# Editing a nanobody against peptidase M15

The target was peptidase M15 from Bacteroidales, possibly a single domain of the protein. The site combined a partly hydrophobic helical face with neighboring aromatic and charged residues, many of them in loops.

Target sequence: MNPFPVREPEREKLSEHFTITEMSRSATAIRHGWDNKPTELAVVNLRLLCENVLEPLRRRFGVLRITSGYRSKKVNEAVGGAEFSQHLYGEAADIFVPNAEVGKKMFDFIRQTLPYDQLIYECRRRDNAQWIHVSYSIEHLRRQHFMHYEMPDNSAKALRKVG

Starting nanobody: QVQLQESGGGLVQPGGSLRLSCAASGFTFSDYSMNWVRQAPGEGREWVSSIFKRGDSTYYADSVKGRFTIARDNVKNTLYLLMDSLKSDDTAVYYCARRNPYGGYLTKRGWSWGQGTQVTVSS

A model of the two together, with the target as the first chain:
């Protein structure tokens, strides 16, 4: 028995450079022993997101690091995601931003040239991690965009270890 | 308030056909993609089909491709599911559904659902 069964490449592929495995990878799911297999509707949505947004973005900026794509309900709850998160439907991806200059260029390129439903520039308070949240939806393309910054919170880590 | 009312379900033999309808009100129907979702006894809800707001793009679960056709009439605010070559595995309650947008203080659900219509395919 092959413990790592060979996947059929065409069924696994969402687009030229993106696969279901990459777009559903979740450290949270692995840590809890949960699967994070997208539903059939989520696969349809992921394909559209990859074809209309991620592939053009990759062509402009090179290989993208997708930190979150599809989230099952369990995964979404565990990461503190919104109840109606578009990640639950395969409509959204979080894209790693290495620095603010690259992040601004990516954000502006998407905003000015690509179809999207939501586009959010995020900065996490505790470690200044930055990412772009982008979505594409057959339900609607609202073209909503905004910046969301949180300040680092290193005091919470210190307090947790005192207990 | 979004209201969705399904009809057209019933009892059919394998290989038979049915047409489901969903009357929509309480929102601008032509602004939204629409969906069919089904739930077999003891199972979770399973996505069946979606149609884009203008009717120009349609999507199907693998289990129904080639047998089911989704359609919409934006003048009559009605969604349809034409089901051919029905199998026992198609037995379920069929729901018309719309994804709720973010942004409203009063919006507490991810989807708006109809009451459902029963489809039973008995061998």
């Amino acid at each position: 028995m092959n413990p790592f069964p060979v996947r059929e490449p065409e069924r696994e592929k969402l687009s030229e450079h993106f696969t279901i495995t990459e777009m559903s990878r979740s450290a949270t799911a692995i840590r809890h022993g949960w699967d994070n297999k997208p539903t059939e509707l989520a696969v349809v949505n992921l394909r559209l997101l990859c074809e209309n947004v991620l592939e053009p973005l990759r062509r402009r900026f090179g290989v993208l690091r997708i930190t979150s794509g599809y989230r099952s309900k369990k995964v979404n709850e565990a990461v503190g995601g919104a109840e109606f998160s578009q990640h639950l439907y395969g409509e959204a991806a979080d894209i790693f931003v290495p620095n603010a200059e690259v992040g601004k260029k990516m954000f502006d390129f998407i905003r000015q040239t690509l179809p999207y439903d939501q586009l959010i520039y995020e900065c996490r308070r505790r470690d200044n991690a930055q990412w772009i949240h982008v979505s594409y939806s057959i339900e609607h393309l609202r073209r909503q965009h905004f910046m969301h910054y949180e300040m680092p919170d290193n005091s919470a880590k210190a307090l947790r270890k005192v207990g | 308030q979004v209201q969705l009312q399904e009809s057209g379900g019933g009892l059919v033999q394998p290989g038979g056909s049915l047409r489901l309808s969903c009357a929509a009100s309480g929102f601008t129907f032509s602004d939204y993609s629409m969906n069919w979702v089904r739930q077999a006894p003891g199972e979770g809800r399973e996505w069946v089909s979606s149609i884009f707001k203008r009717g120009d793009s349609t999507y199907y679960a693998d289990s129904v491709k080639g047998r089911f056709t989704i359609a919409r009439d934006n003048v009559k605010n009605t969604l349809y599911l034409l089901m051919d070559s029905l199998k026992s595995d198609d037995t379920a309650v069929y729901y018309c559904a719309r994804r709720n947008p973010y942004g409203g203080y009063l919006t507490k659900r991810g989807w708006s659902w109809g009451q459902g219509t029963q489809v039973t395919v008995s061998s």

All structures and outcomes here came from computational predictions of the complex, not from measurements. Residues were numbered sequentially along each chain, without an antibody numbering scheme.

In the starting model, the nanobody's framework lay against target Glu40, Leu41, Val44 and Leu48. Of its three binding loops, CDR1 and CDR2 met the region of target Ile138 and Glu139, while CDR3 reached Phe84, Tyr89 and Glu91. Each variant was made from, and compared with, the incumbent, meaning the best design so far.

## Aspartate in place of Ser50, phenylalanine in place of Tyr59

In CDR2, Ser50 grazed target Leu41 and Ile138, and Tyr59 rested against target Val44 and Leu48. With aspartate and phenylalanine in their respective places, the variant ranked lower and had no reliable binding pose. A charge beside hydrophobic residues may have been costly, but its effect could not be separated from the loss of the tyrosine hydroxyl.

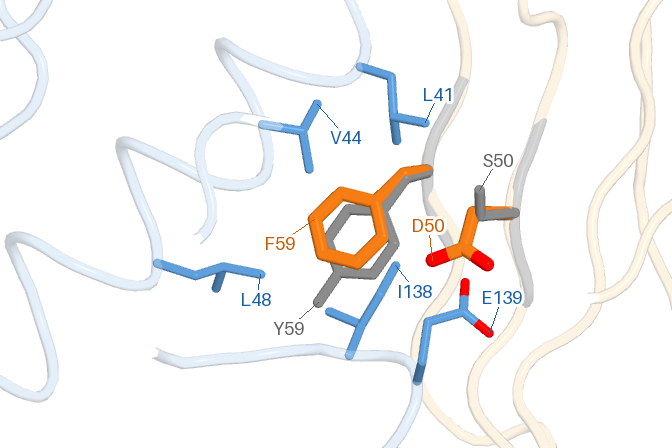
Binder Asp50 and Phe59 are overlaid on the earlier pose near target Leu41, Val44, Leu48 and Ile138, with old side chains gray, new ones orange and target residues blue. Only one of the repeated predictions is pictured each time, with dashes for its possible hydrogen bonds; the text goes by what most predictions agree on, which may be fewer bonds.

## Lysine in place of Arg99

Arg99 in CDR3 lay against target Tyr89 and Glu139 and formed a salt bridge with Glu91. Predicted affinity was lower with lysine, and the binder could not be placed confidently. Positive charge alone was apparently insufficient: arginine's flat guanidinium group reaches farther and offers more hydrogen bonds.

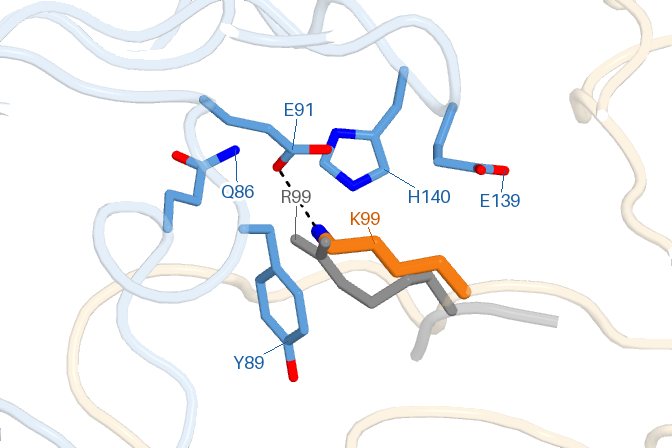
Lysine in place of binder Arg99 is shown with target Tyr89, Glu91 and Glu139.

## Arginine in place of Tyr59, leucine in place of Lys108

Arginine replaced the CDR2 ring that met target Val44 and Leu48, and leucine replaced a CDR3 lysine that brushed target Glu83 and Phe84. The pair came out behind in the prediction, with an uncertain pose. Putting charge on a hydrophobic patch was a plausible cause, though neither edit was tested alone.

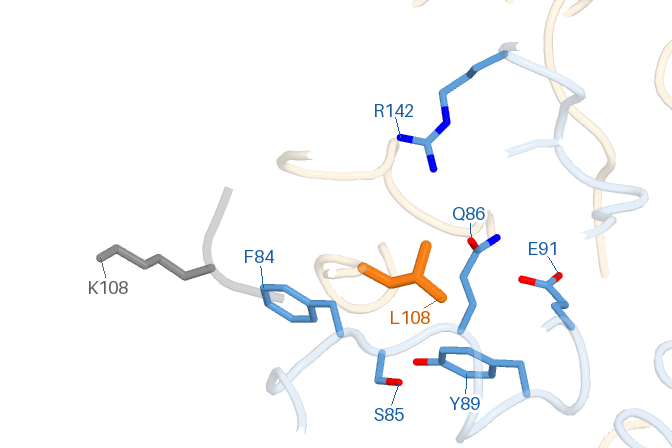
Leucine in place of binder Lys108 is overlaid on the earlier pose, with target Phe84, Ser85 and Gln86.

## Histidine in place of Pro101, valine in place of Gly110

Both CDR3 residues made only glancing contact, Pro101 with target His140 and Gly110 with target Phe84 and Tyr89. Computed binding went down, and no dependable pose emerged. Proline restricts a backbone and glycine frees it, so either edit could have disturbed the loop's shape.

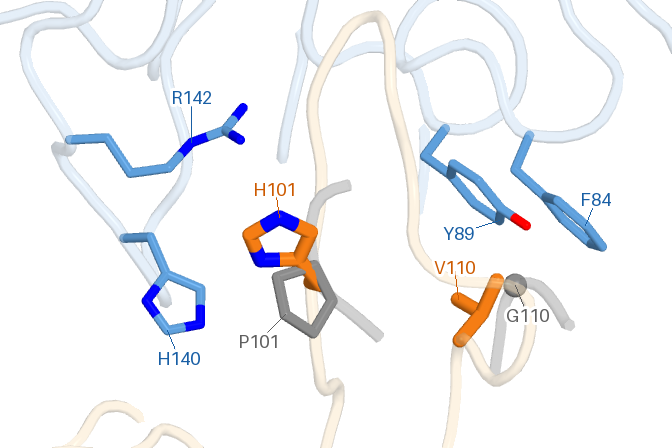
Binder His101 and Val110 appear with target Phe84, Tyr89 and His140.

## Serine in place of Arg99

This edit put a short, neutral side chain where arginine had paired with target Glu91. The variant was a poorer predicted binder, and its contacts could not be assigned. Serine was probably too short to replace either the salt bridge or the contact with target Tyr89.

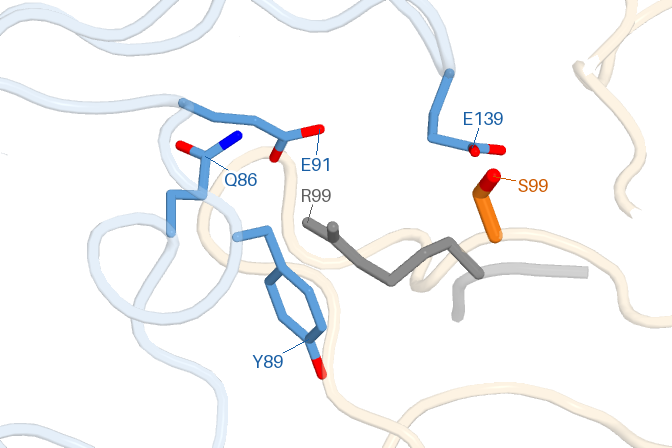
Serine in place of binder Arg99 is overlaid on the earlier pose beside target Tyr89, Glu91 and Glu139.

## Alanine in place of Ser33, valine in place of Tyr102

Ser33 in CDR1 hydrogen-bonded to the backbone of target Ile138 and touched Glu139. Tyr102 in CDR3 lay against target Phe84 and Ser85 and hydrogen-bonded to their backbones. The double edit ranked higher and became the incumbent.

Ala33 now nestled against target Ile138, Val102 only skimmed target Arg142, and binder Trp111 lost its contact with target Tyr89. A methyl group may have suited the isoleucine better than a hydroxyl, but this variant alone could not assign the credit.

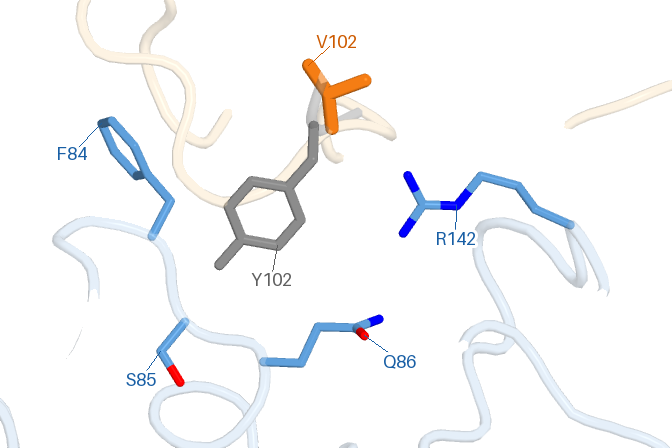
Valine in place of binder Tyr102 is shown with target Phe84, Ser85 and Arg142.

## Tyrosine in place of Val102

Tyrosine was restored where binder Val102 had skimmed target Arg142. Predicted affinity was essentially unchanged, so valine stayed. The ring contacted target Phe84, Gln86 and His140 without evident benefit. Because this variant differed from the start only by Ala33, it pointed to alanine as the source of the preceding gain.

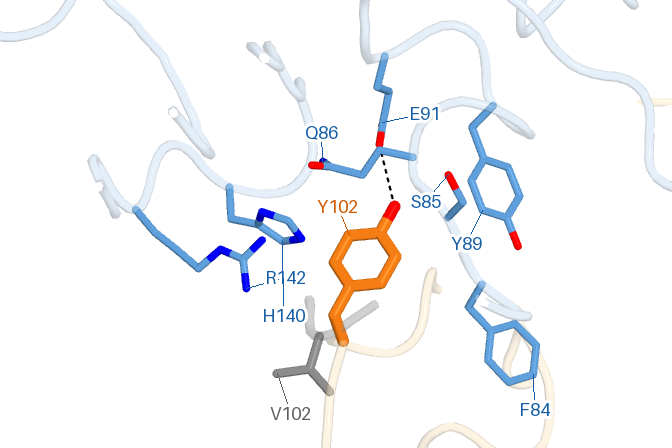
Tyrosine in place of binder Val102 appears with target Phe84, Gln86, His140 and Arg142.

## Glutamine in place of Arg99

In the incumbent, Arg99 still bridged to target Glu91 and leaned on Tyr89 and Glu139. With glutamine, computed binding went down sharply, leaving no trustworthy pose. A shorter, neutral amide can form hydrogen bonds but apparently could not stand in for the ion pair.

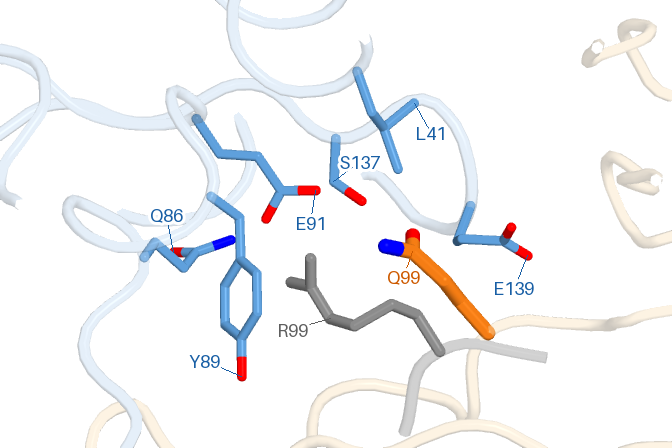
Glutamine in place of binder Arg99 is drawn with target Tyr89, Glu91 and Glu139.

## Alanine in place of Arg99

Alanine trimmed the binder side chain that reached target Tyr89, Glu91 and Glu139 to a methyl group. This variant ranked far lower, and its placement was uncertain. The edit probably left a gap and deprived target Glu91 of its partner.

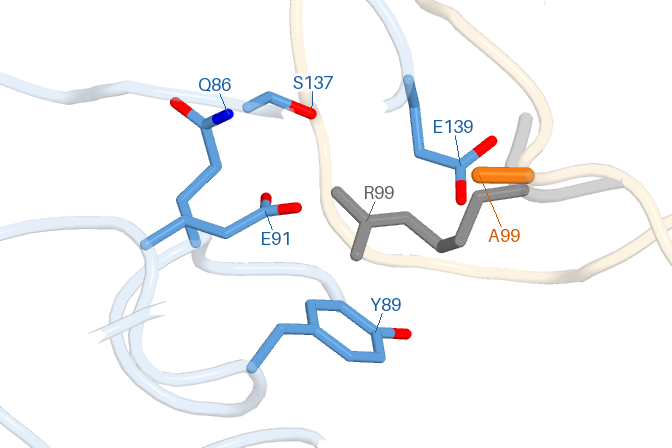
Alanine in place of binder Arg99 is overlaid on the earlier pose with target Tyr89, Glu91 and Glu139.

## Serine in place of Arg109

Another CDR3 arginine, Arg109, made marginal contact with target Phe84. Its serine variant came out about level and was not kept. Serine touched the same ring just as lightly, suggesting that neither length nor charge mattered much here.

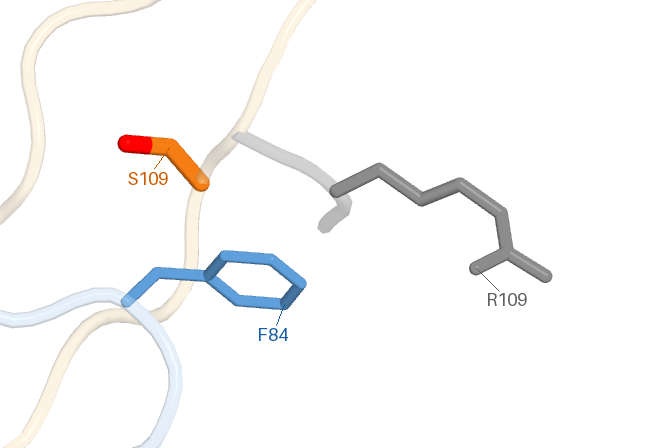
Serine in place of binder Arg109 is shown near target Phe84, with the old binder laid onto the new pose.

## Histidine in place of Arg99

Histidine offered a flat, nitrogen-containing ring where the binder's arginine had met target Tyr89, Glu91 and Glu139. It came out far behind in the prediction, without a credible pose. Being shorter and mostly uncharged at neutral pH, it likely could not sustain the salt bridge.

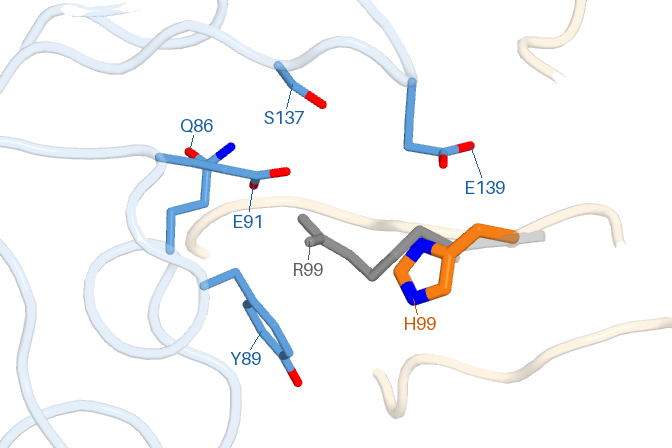
Histidine in place of binder Arg99 appears with target Tyr89, Glu91 and Glu139.

## Tryptophan in place of Gly104

Gly104 in CDR3 had no consistent contact with the target. With tryptophan there, the variant ranked about the same, and the incumbent stood. The indole reached target Ile120, Glu122, His148 and Leu159, while binder Val102 gained contact with target Phe84. Loop strain or partial burial of the glutamate may have offset the added surface.

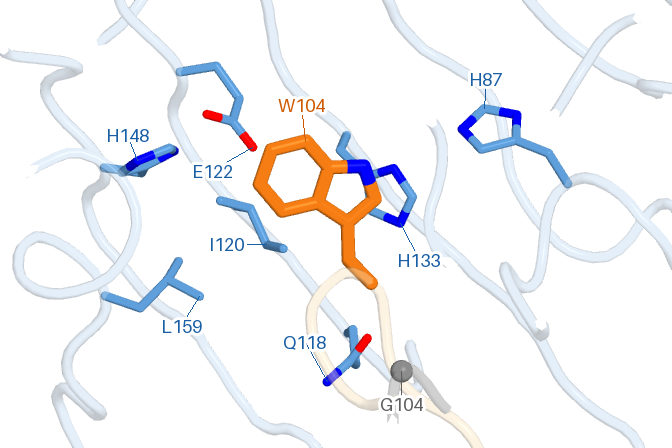
Tryptophan in place of binder Gly104 is shown with target Ile120, Glu122, His148 and Leu159, the old binder laid onto the new pose.

## Histidine in place of Ala33

Binder Ala33 sat directly against target Ile138. Histidine made a much poorer predicted binder, whose pose remained unresolved. Since serine and alanine had both been accommodated, the ring was probably too large for the space.

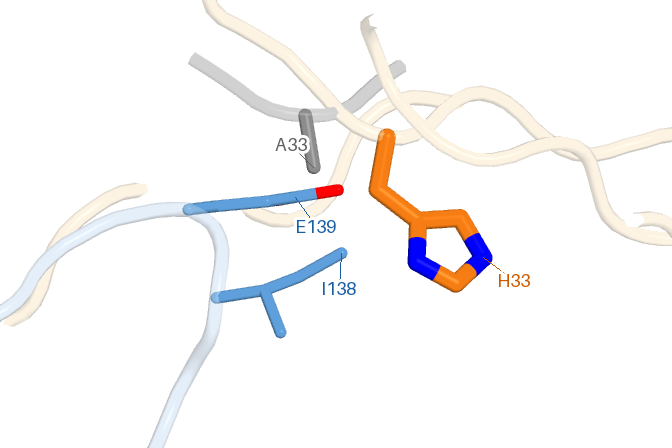
Histidine in place of binder Ala33 is drawn beside target Ile138 and Glu139.

## Aspartate in place of Asn100

Asn100 in CDR3 made no lasting contact with the target. Predicted affinity was lower with aspartate, and the pose was unreliable. Contacts did not explain this, although the new charge might have altered the loop or distracted its neighbor, binder Arg99.

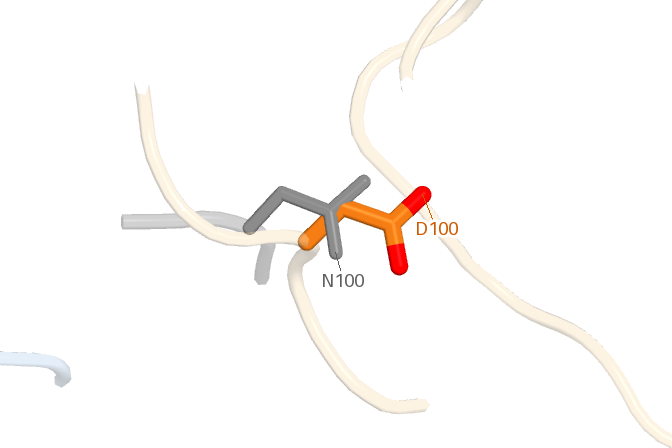
Aspartate in place of binder Asn100 is shown, with no target residue close enough to draw.

## Aspartate in place of Asn35

Asn35 in CDR1 had hydrogen-bonded to target Glu139 at the start and touched it lightly in the incumbent. The aspartate variant ranked lower and could not be positioned with confidence. Exchanging a hydrogen-bond donor for a negative charge beside a glutamate likely caused repulsion.

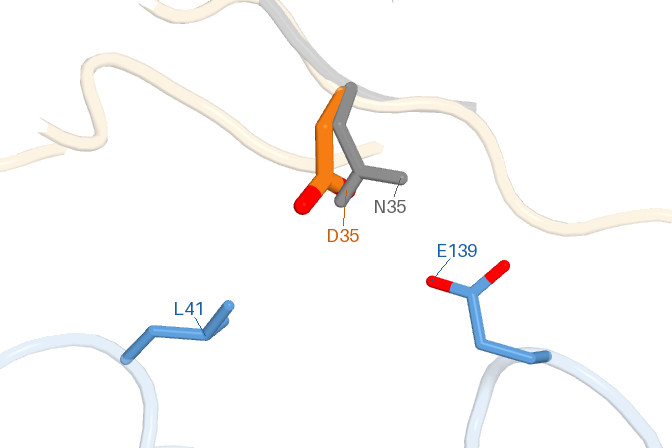
Aspartate in place of binder Asn35 is overlaid on the earlier pose near target Leu41 and Glu139.

## Histidine in place of Phe52

Phe52 in CDR2 pressed against target Leu48 and Ile138. With the smaller, more polar histidine, computed binding went up, and this variant became the incumbent. His52 only grazed target Ile138 and binder Ala33 lost its contact there, while binder Trp111 regained target Tyr89. The local contacts did not account for the gain; the smaller ring may have let the nanobody settle better elsewhere.

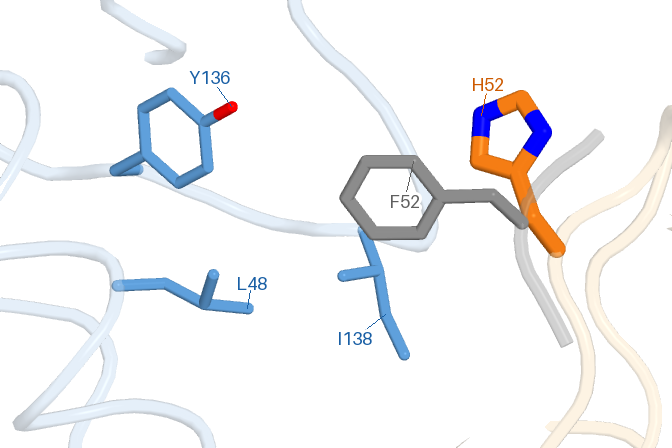
Histidine in place of binder Phe52 appears with target Leu48, Tyr136 and Ile138.

## Valine in place of Ser50

Binder Ser50 still made only faint contact with target Leu41 and Ile138. Valine came out ahead in the prediction and was carried forward. The pose shifted: binder Val50 and Ala33 both settled against target Ile138, while binder Trp111 again left target Tyr89. A small hydrophobic side chain probably matched this nonpolar patch, which would also fit the earlier decline of the variant carrying Asp50.

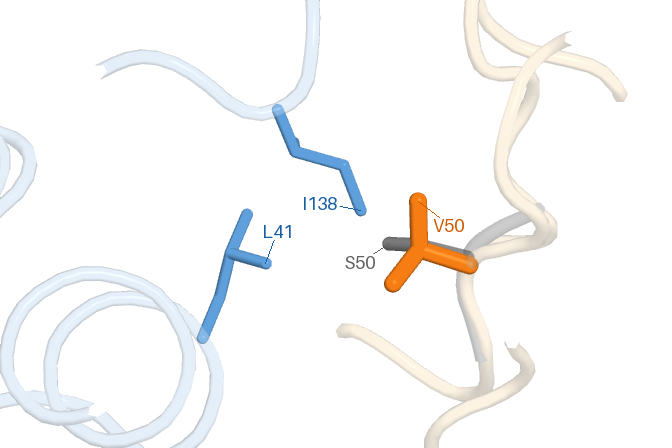
Valine in place of binder Ser50 is shown with target Leu41 and Ile138.

## Aspartate in place of Gly110

Gly110 in CDR3 lay just within reach of target Phe84 and Tyr89. Predicted affinity was higher with aspartate, and the edit was kept. Asp110 rested against both rings and hydrogen-bonded to Tyr89, while binder Val102 lost a contact with target Gln86. The hydrogen bond was the likely benefit, one that valine's side chain, tried here in a double edit, could not have supplied.

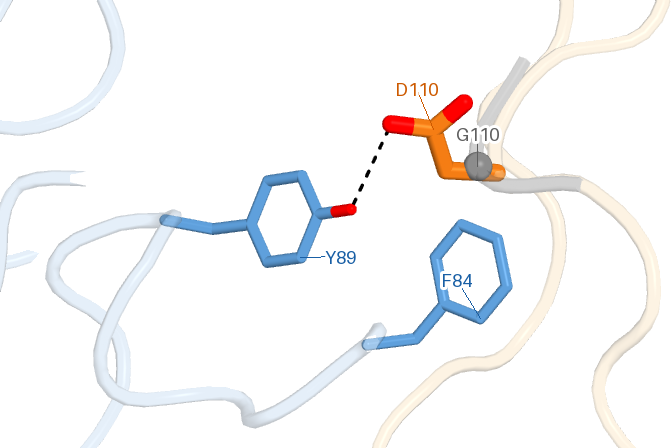
Aspartate in place of binder Gly110 is drawn with target Phe84 and Tyr89.

## The resulting design

The best design combined alanine in place of Ser33, valine in place of Ser50, histidine in place of Phe52, valine in place of Tyr102 and aspartate in place of Gly110. It ranked far higher than the start, with a confidently predicted interface.

Final sequence: QVQLQESGGGLVQPGGSLRLSCAASGFTFSDYAMNWVRQAPGEGREWVSVIHKRGDSTYYADSVKGRFTIARDNVKNTLYLLMDSLKSDDTAVYYCARRNPVGGYLTKRDWSWGQGTQVTVSS

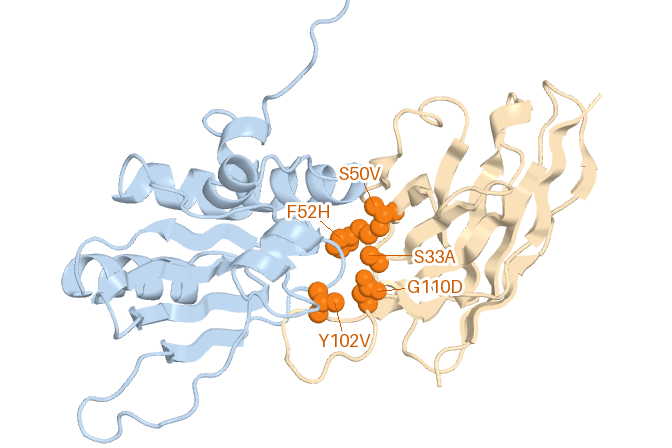
The whole final complex is shown with the target pale blue, the binder pale orange and the side chains that differ from the start as orange spheres.

## What this target wanted from a binder

Above all, the predictions favored arginine at binder position 99, paired with target Glu91 and lying against Tyr89 and Glu139. Every replacement tried ranked lower, even lysine.

Around target Leu41 and Ile138, they favored small nonpolar side chains, alanine at binder position 33 and valine at 50, with histidine preferred over phenylalanine at 52. Polar groups fared well where they had a partner: binder Asn35 with target Glu139, and binder Asp110 with target Tyr89.

In the final model, binder Trp47, Tyr59 and Trp111 covered the target's helical face, and binder Tyr32 and Pro101 met target His140. The backbone of binder Val102 and Gly103 added hydrogen bonds to target Arg142, Phe84 and Gln118. Binder positions 102, 104 and 109 tolerated the single edits tried, but extra aromatic contact from 102 or 104 brought no predicted gain.

The predictions argued against replacing the binder's Arg99, adding bulk at 33 or placing aspartate at 35 or 100. Less firmly, because the evidence came from double edits, they also disfavored charge at binder positions 50 and 59, which faced hydrophobic parts of the target.